Stepwise edits to a nanobody designed against a DUF1971 domain-containing protein

The target was a DUF1971 domain-containing protein from Bradyrhizobium sp.

Target sequence: MNEQSELWQAIPPGLPADVVAYGRTPDFTPQTLPAAFKSAHTTKSGVWGLIRVLEGRLSYHLELPHEGSKLVSAGETAPIPPNIPHRVAFVEGGRFFVEFFKKRNP

Starting nanobody, numbered sequentially along the chain: QVQLVESGGGLVQTGDSLRLSCAASGRTLSDYTIGWFRQAPGKERELVAAILWDPGIAYYADFAKGRFTISRDNAKNMLYLRMSSLKPEDTAVYYCAAMSMKKNSLAPGEFDYWGQGTQVTVSS

Backbone model:
Amino acid sequence: MNEQSELWQAIPPGLPADVVAYGRTPDFTPQTLPAAFKSAHTTKSGVWGLIRVLEGRLSYHLELPHEGSKLVSAGETAPIPPNIPHRVAFVEGGRFFVEFFKKRNP
Amino acid sequence: QVQLVESGGGLVQTGDSLRLSCAASGRTLSDYTIGWFRQAPGKERELVAAILWDPGIAYYADFAKGRFTISRDNAKNMLYLRMSSLKPEDTAVYYCAAMSMKKNSLAPGEFDYWGQGTQVTVSS
Repeated sequence: MNEQSELWQAIPPGLPADVVAYGRTPDFTPQTLPAAFKSAHTTKSGVWGLIRVLEGRLSYHLELPHEGSKLVSAGETAPIPPNIPHRVAFVEGGRFFVEFFKKRNP
Repeated sequence: QVQLVESGGGLVQTGDSLRLSCAASGRTLSDYTIGWFRQAPGKERELVAAILWDPGIAYYADFAKGRFTISRDNAKNMLYLRMSSLKPEDTAVYYCAAMSMKKNSLAPGEFDYWGQGTQVTVSS
């Protein structure tokens, strides 16, 4: 399996069909968001995130050389592919969490 | 289910560094949200740091930022807290704790599994 093939050029429209949820972060607010989320950071092999916005609005950006951005409003979601540098910031205050997904076990 | 045992506490001087360890057994730490809490005499238990994102994104309390580092060794099933630039106000019992990755907050009441604690005393 070539993990480098999971690098994405844009925010994908959804999660792959072969991943399943296994956990989540706690809820984040503007007061509790770790600084690492506000600057470029990546996941490592095999783990997808799904941003779930509960209140307000979040900006979500892929970092160069990848291109993609999305405003994610309450009730909406956005996938985070593995191994992609990205950052998030609150636009209109609020609350969100990230749900974690990995490939289904054999 | 998971059993947690802390070690590495002791008496140190202001400015020193210390590394706390937490050995897990029964279950793997990667199945949990895990972190460190502390409790000074007469105070409520407070969060120090927790691992939020696999791999390696952590929450730190304001007093810990820039001085403490949480880390995990999945192969050894160990959680660590490296503390530097220690101050007398860091004196407390430090606890390793774990909760289901389905919880929505880091409040102490959300954590189901706790170690016995290890004392850290920082002299002036």

All structures described here, and all gains, losses and neutral effects, were computed rather than measured.

The first step was Leu52Ile/Tyr59Met, in the binder's CDR2. Leu52 had rested against target Pro26 and Phe28, while Tyr59 only grazed target Thr32. The predicted binding outcome, relative to the starting design, was a gain, and the variant became the parent. The pose shifted, with Ile52 meeting target Thr25 and Phe100 and Met59 covering Pro26, Phe28 and Pro34. Binder Pro55 and Ile57 also reached Phe100, although binder Trp53 lost several contacts. Flexible, nonpolar methionine plausibly suited the patch of rings, but the two edits were not separated.

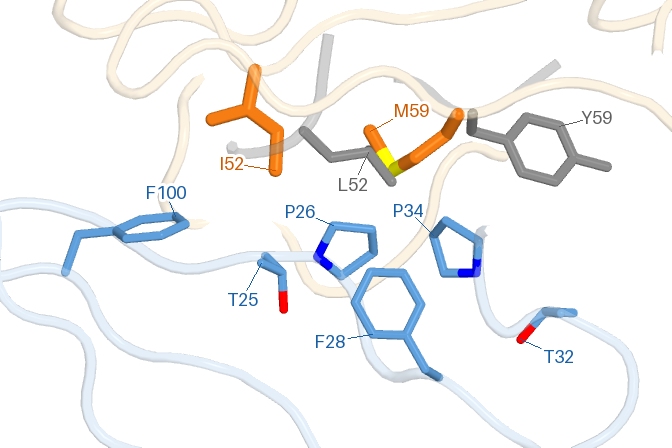
Leu52Ile/Tyr59Met near target Thr25, Pro26, Phe28, Pro34 and Phe100, with old side chains in gray, new ones in orange and target residues in blue. Each close-up shows one of several predicted models, with close polar atoms joined by dashes; the text follows the consensus of the predictions, so the two can differ.

Asp54Val/Lys102Ile came next. In CDR2, Asp54 had formed a salt bridge with target Lys44 and lain against target Tyr22, to which it also made a backbone hydrogen bond. Binder Lys102, in CDR3, had brushed target Tyr22 and Arg24. The pair was predicted to be unfavorable and was dropped. Val54 kept only the backbone bond, and Ile102 found no stable partner. Removing the charge opposite Lys44 was a likely cause, though either edit could have contributed.

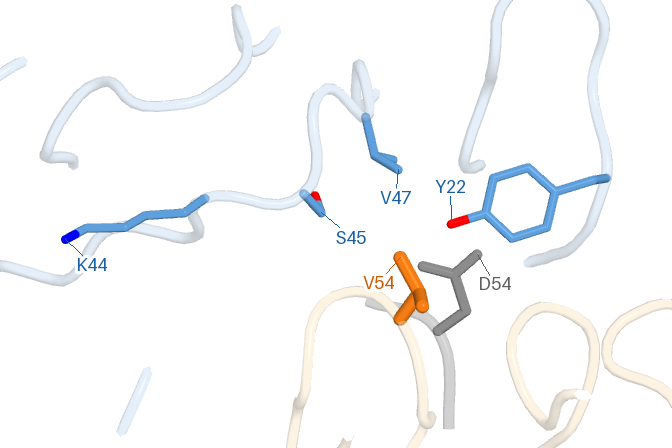
Asp54Val beside target Tyr22, Lys44, Ser45 and Val47.

Pro55Phe changed a CDR2 residue that had touched target Val47 and Phe100. Modelled binding was better than that of the parent, and the edit was carried forward. Phe55 kept those partners and extended to target Thr43 and Lys44, suggesting that the larger ring filled nonpolar space beyond the reach of proline. Binder framework Lys65 gained a hydrogen bond to the backbone of target Gln31, while Ile57 and Met59 gave up contacts with target Phe100 and Pro34, respectively.

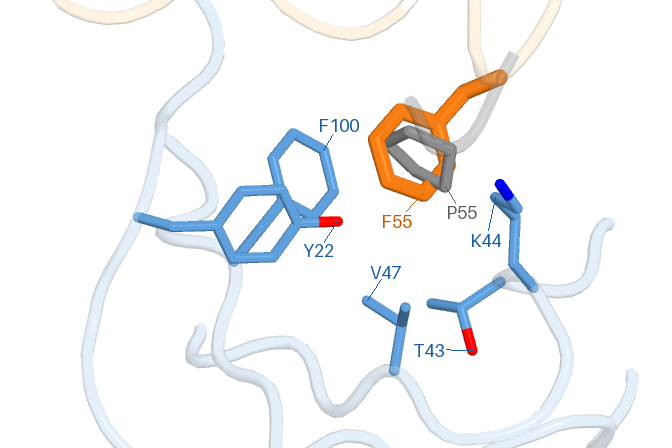
Pro55Phe among target Tyr22, Thr43, Lys44, Val47 and Phe100.

In Asp31Tyr/Asn104Ser, the outgoing CDR1 aspartate had only skimmed target Tyr22, and the CDR3 asparagine had shared a backbone-to-backbone hydrogen bond with target Asp27. The computed verdict was an improved binder, which became the parent. Tyr31 settled against Tyr22 and hydrogen-bonded to target Lys102, and Ser104 preserved the backbone bond. The new contacts pointed to the tyrosine, which offers both a ring and a hydroxyl, but it was not tested alone.

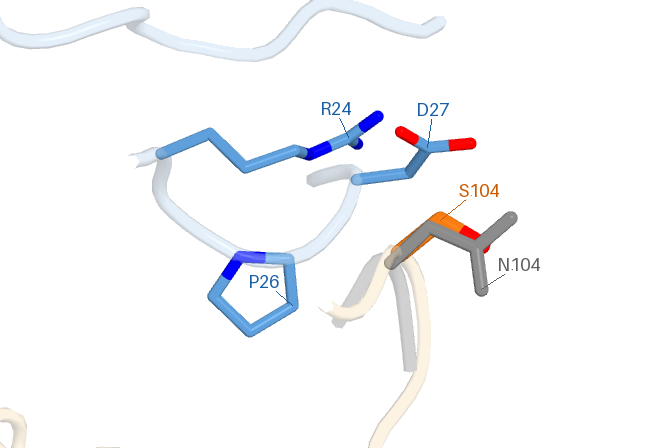
Asn104Ser near target Arg24, Pro26 and Asp27.

Ala58Arg replaced a CDR2 residue in marginal contact with target Pro34. The predicted interaction kept roughly the strength of the parent's, and the edit was not adopted. Arg58 was just as peripheral, so its added length and charge probably went into solvent.

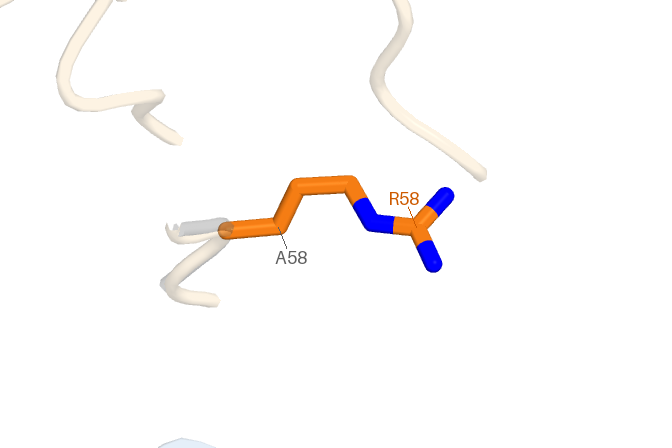
Ala58Arg, with no target residue close enough to be drawn.

Asp54Glu/Leu106Glu altered both the salt-bridge partner of target Lys44 and a CDR3 leucine that had leaned on target Pro26. The predicted outcome was a large loss, and the parent was kept. Glu54 retained the salt bridge and hydrogen-bonded to target Tyr22, but Glu106 made no lasting contact. The pose moved: binder Tyr31 lost its partners, Met59 left Pro26, and binder Lys65 approached the like charge of target Lys38. Putting a carboxylate where leucine had covered a nonpolar ring seemed the likelier cause.

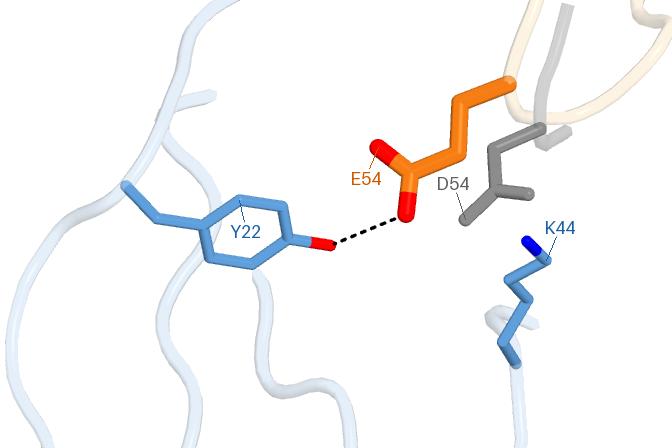
Asp54Glu beside target Tyr22 and Lys44.

Phe55Leu/Ser104Asp followed. In the parent, Phe55 lay against target Lys44, Val47 and Phe100, and Ser104 bonded to target Asp27 through the backbone. The pair had essentially no computed effect and was not retained. Leu55 reached the same residues and Asp104 kept the same bond. Elsewhere, binder Asp54 gained a hydrogen bond to target Tyr22 and Ile57 lost target Pro34. An aliphatic side chain apparently sufficed at position 55, and a main-chain bond need not depend on the side chain at 104.

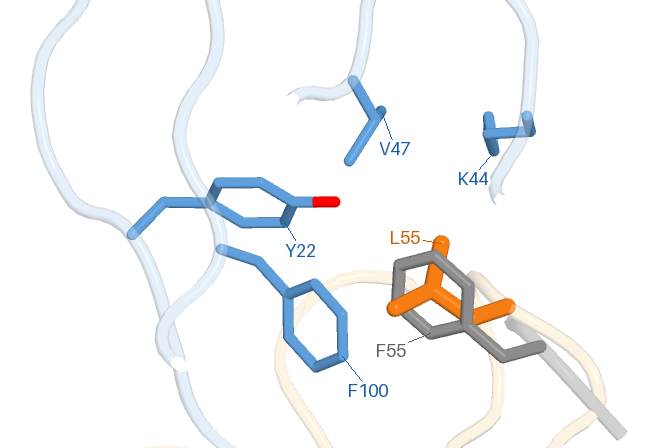
Phe55Leu among target Tyr22, Lys44, Val47 and Phe100.

Phe55Tyr added a hydroxyl to the ring that sat against target Lys44, Val47 and Phe100. Predicted binding was far worse than that of the parent, which stayed in place. Tyr55 hydrogen-bonded to target Tyr22 and touched Thr43, Lys44 and Phe100, but it lost Val47, and binder Met101 came away from target Gly23. Accommodating the polar tip may have pulled the ring out of its nonpolar seat, at a cost the new hydrogen bond did not repay.

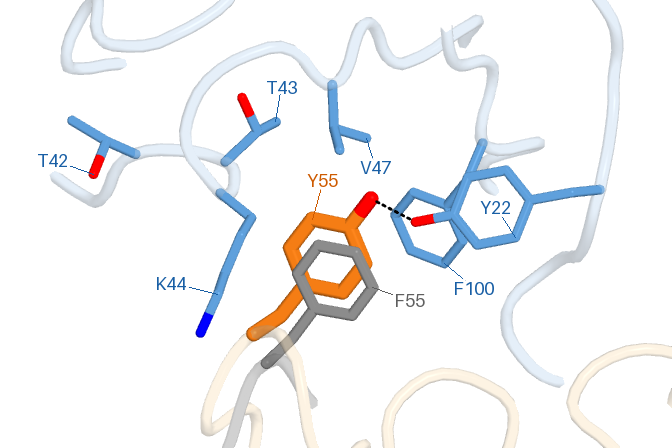
Phe55Tyr among target Tyr22, Thr43, Lys44, Val47 and Phe100.

Met101Trp enlarged a CDR3 residue that had lain over target Gly23 and Phe100, with its backbone hydrogen-bonded to that of target Arg24. The modelled verdict was a severely impaired binder, and the edit was discarded. Trp101 kept all of these contacts and added target Tyr22, so the contacts did not explain the result. The rigid indole may have fitted poorly in a space to which methionine could adapt.

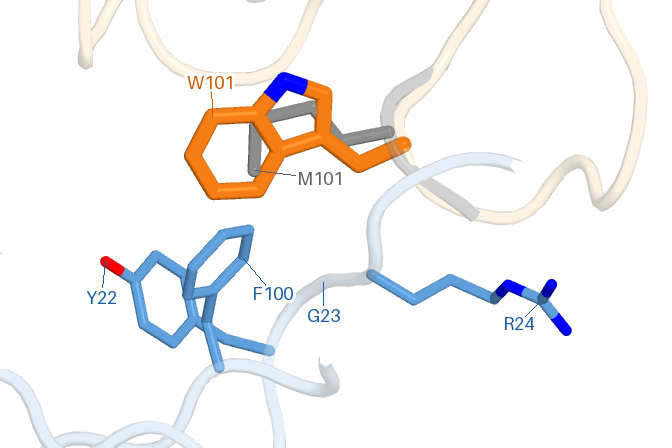
Met101Trp against target Tyr22, Gly23, Arg24 and Phe100.

Ile52Val/Lys102Arg made two conservative edits. Ile52 had contacted target Thr25, while binder Lys102 had been at the fringe of target Tyr22 and Arg24. The predicted interaction lost strength against the parent, and neither edit was kept. Val52 no longer held Thr25 and only grazed target Pro26, and Arg102 remained marginal beside target Arg24. The shorter side chain may have left a gap, although an effect of the arginine could not be excluded.

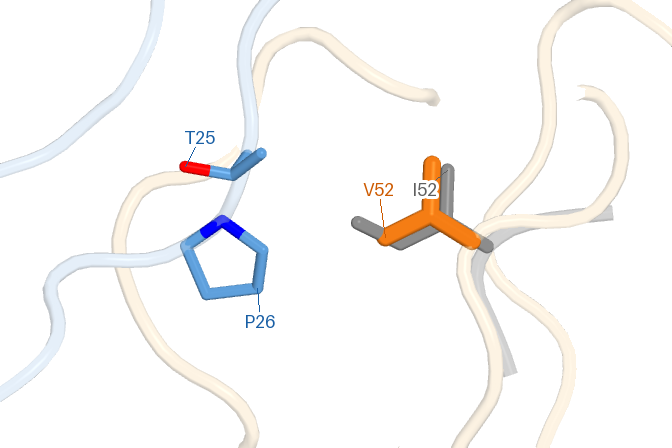
Ile52Val near target Thr25 and Pro26.

Asp54Trp/Met59Thr exchanged the acid paired with target Lys44 and the methionine spanning target Pro26, Phe28 and Pro34. The computed binding outcome was a heavy loss, leaving the parent unchanged. Trp54 touched Lys44 without a salt bridge. Thr59 hydrogen-bonded to the backbone of target Thr32 but no longer covered the nonpolar patch, although binder Ile52 picked up Pro26. Both the lost charge pairing and the lost cover were plausible causes.

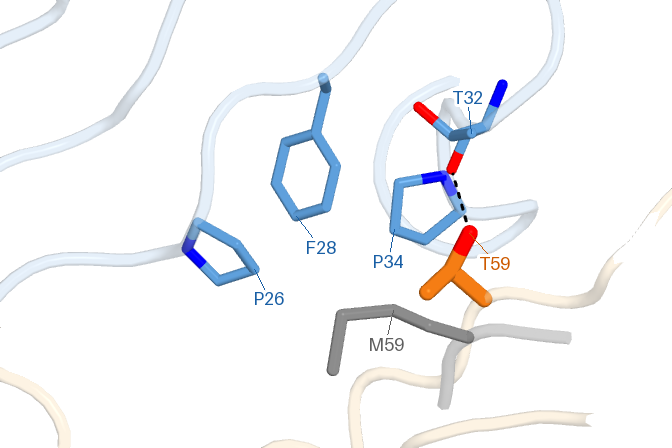
Met59Thr near target Pro26, Phe28, Thr32 and Pro34.

Tyr31Val/Met101Asp replaced the tyrosine that had engaged target Tyr22 and Lys102, together with the methionine over target Gly23 and Phe100. The combination was predicted to be strongly unfavorable and was set aside. The variant could not be placed reliably on the target, so no new contacts could be assigned. On chemical grounds, valine lacked the reach and hydroxyl of tyrosine, and aspartate would have been costly to bury against Phe100.

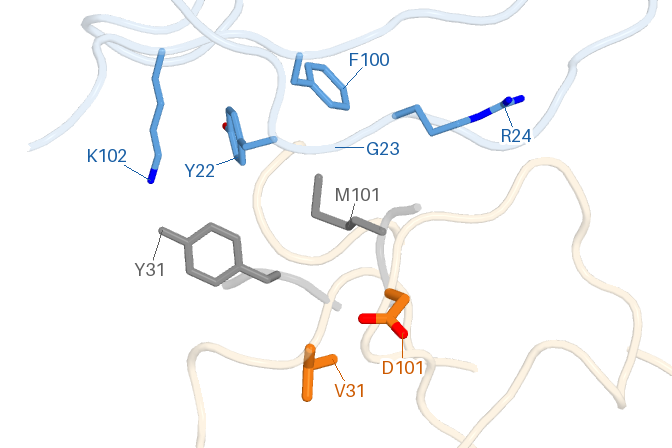
Tyr31Val/Met101Asp laid onto the parent's pose, near target Tyr22, Gly23, Arg24, Phe100 and Lys102.

Phe55Leu/Ser104His again varied the ring at target Lys44, Val47 and Phe100 and the serine bonded to the backbone of target Asp27. Modelled binding was on par with that of the parent, which was retained. Leu55 preserved the contacts of phenylalanine, and His104 kept the backbone bond while touching and hydrogen-bonding to target Arg24. Binder Asp54 gained a bond to target Tyr22, but Ile57 lost target Pro34 and Lys65 lost target Gln31. These changes may have cancelled, or each may have mattered little.

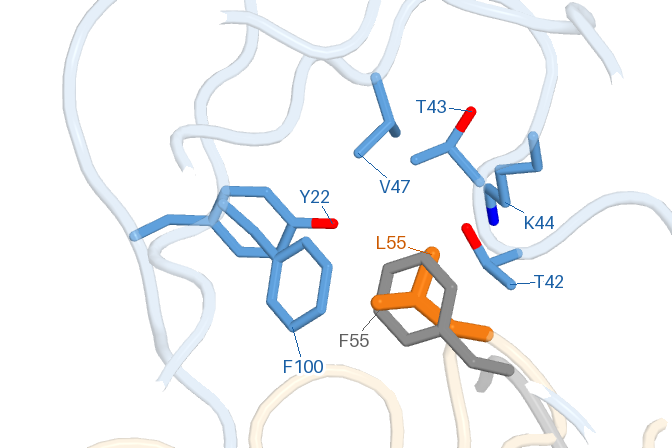
Phe55Leu among target Tyr22, Thr43, Lys44, Val47 and Phe100.

Met59Tyr/Lys102Leu restored the starting residue where methionine had covered target Pro26, Phe28 and Pro34, and replaced the binder lysine that skirted target Tyr22 and Arg24. The predicted verdict was a greatly impaired binder, and it was not carried forward. Tyr59 contacted only target Thr32, and Leu102 stayed peripheral. Loss of the nonpolar patch was the more evident explanation, in keeping with the Thr59 variant. However, every variant lacking binder Lys102 had also fared worse, so a role for that residue remained possible.

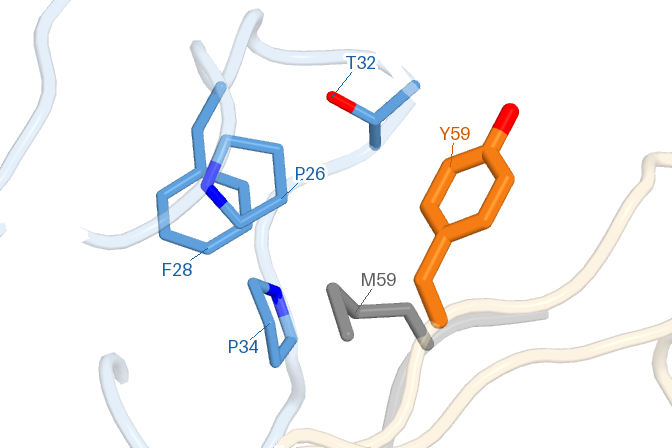
Met59Tyr near target Pro26, Phe28, Thr32 and Pro34.

Asp54Leu changed only the residue that had formed the salt bridge with target Lys44. The computed interaction lost much of the parent's strength, and the edit was dropped. Leu54 lay against target Tyr22 and Lys44 but offered the lysine no countercharge. Because leucine resembles aspartate in shape, this single edit suggested that the carboxylate mattered more than added nonpolar contact.

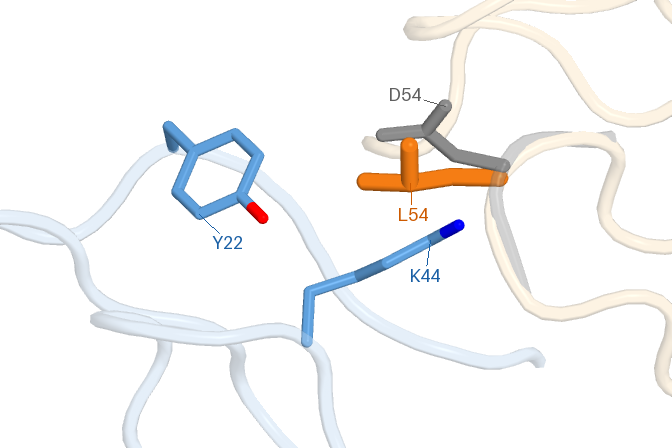
Asp54Leu beside target Tyr22 and Lys44.

Asp54Glu/Lys103Asn lengthened the acid facing target Lys44 and replaced a CDR3 lysine that had lightly touched target Arg24, Thr25 and Pro26. The predicted outcome was neutral, and the parent stood. Glu54 contacted Tyr22 and Lys44 of the target and hydrogen-bonded to the tyrosine, while Asn103 remained marginal. No salt bridge was seen, so a negative charge near Lys44 may have been enough. This tolerance of Glu54 also implicated Leu106Glu in the earlier large loss.

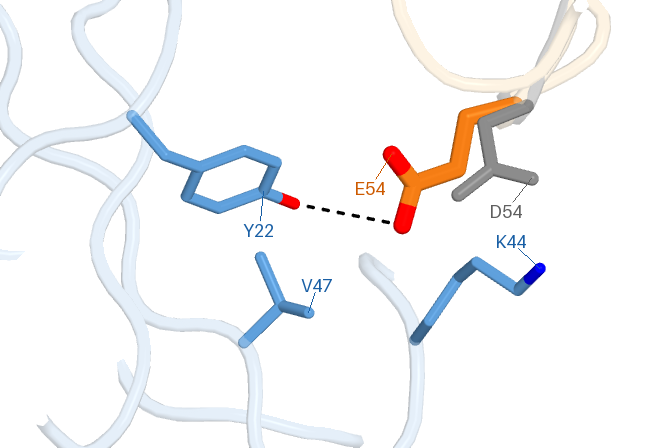
Asp54Glu near target Tyr22, Lys44 and Val47.

Ala58Val placed a branched side chain at the position that had just brushed target Pro34. It had no appreciable modelled effect and was not adopted. Val58 made the same faint contact as alanine and arginine, consistent with a position lying outside the working interface.

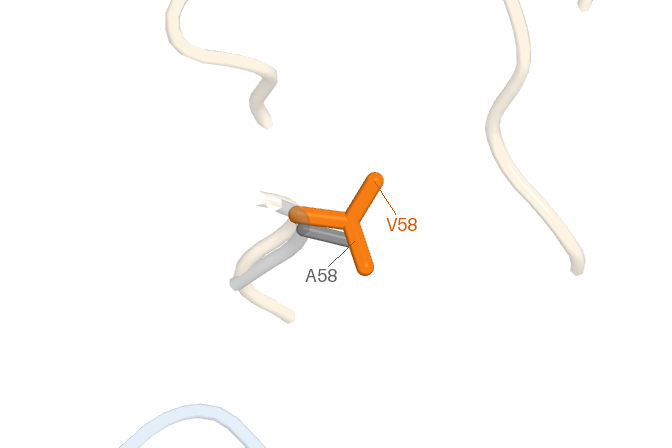
Ala58Val, with no target residue near enough to be shown.

Asp54His/Leu106Phe introduced rings in place of the acid at target Lys44 and the leucine at target Pro26. Predicted binding was far worse than that of the parent, and the variant was discarded. His54 hydrogen-bonded to target Tyr22 and Lys44 but formed no salt bridge, and Phe106 touched target Pro26 and Phe28. Binder Phe55 gained target Thr43, whereas Met59 lost Pro26 and Met101 lost target Gly23. The missing negative charge fitted the other results at position 54, though crowding by Phe106 could have added to the loss.

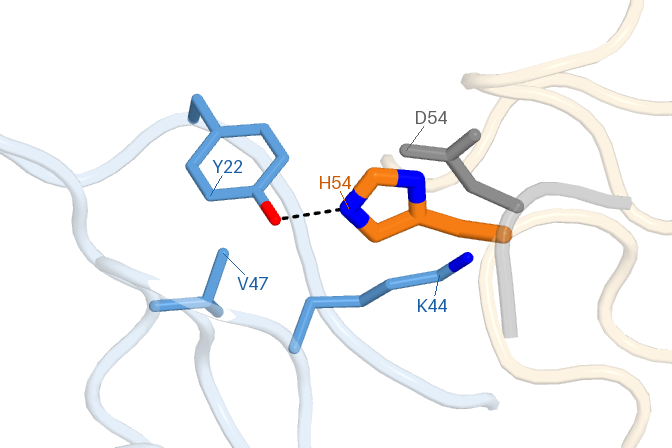
Asp54His near target Tyr22, Lys44 and Val47.

The best design overall was the parent established at the fourth step, carrying Asp31Tyr/Leu52Ile/Pro55Phe/Tyr59Met/Asn104Ser. It was predicted to bind far better than the starting nanobody, with a confidently modelled interface.

Final sequence: QVQLVESGGGLVQTGDSLRLSCAASGRTLSYYTIGWFRQAPGKERELVAAIIWDFGIAMYADFAKGRFTISRDNAKNMLYLRMSSLKPEDTAVYYCAAMSMKKSSLAPGEFDYWGQGTQVTVSS

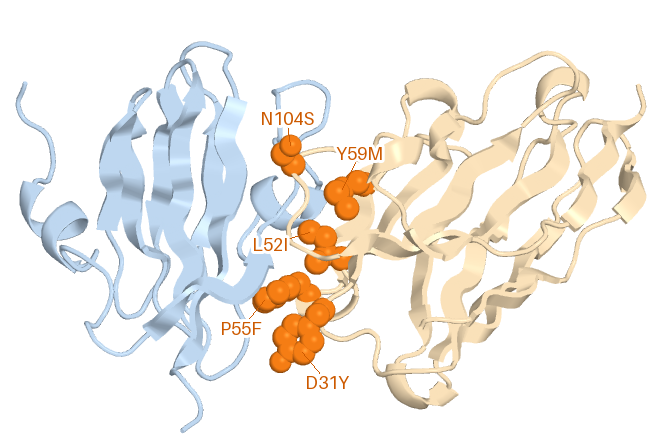
The final complex, with the target in pale blue, the binder in pale orange and side chains that differ from the start as orange spheres.

Taken together, the predictions favored well-fitted nonpolar side chains beside an acidic residue. At binder position 55 they favored phenylalanine or leucine against target Val47 and Phe100, and at 54, aspartate or glutamate near target Lys44. Methionine was preferred at 101, over target Gly23 and Phe100. Evidence from paired edits also supported Met59 across target Pro26, Phe28 and Pro34, Leu106 on Pro26, Ile52 on Thr25, and Tyr31 at target Tyr22 and Lys102. Binder Ile57, never varied, lay against target Pro34 and Phe37. Backbone hydrogen bonds joined positions 101 and 104 to target Arg24 and Asp27, and the side chains at 58, 103 and 104 tolerated the edits tried.

The predictions most clearly disfavored removing the acid at 54, adding a hydroxyl to the ring at 55 and placing tryptophan at 101. Less certainly, they argued against acids at 101 or 106, threonine or tyrosine at 59, valine at 31 or 52, and replacing binder Lys102. Extra contacts or hydrogen bonds did not by themselves improve predicted binding, particularly where they came at the expense of the charge pairing or the nonpolar fit.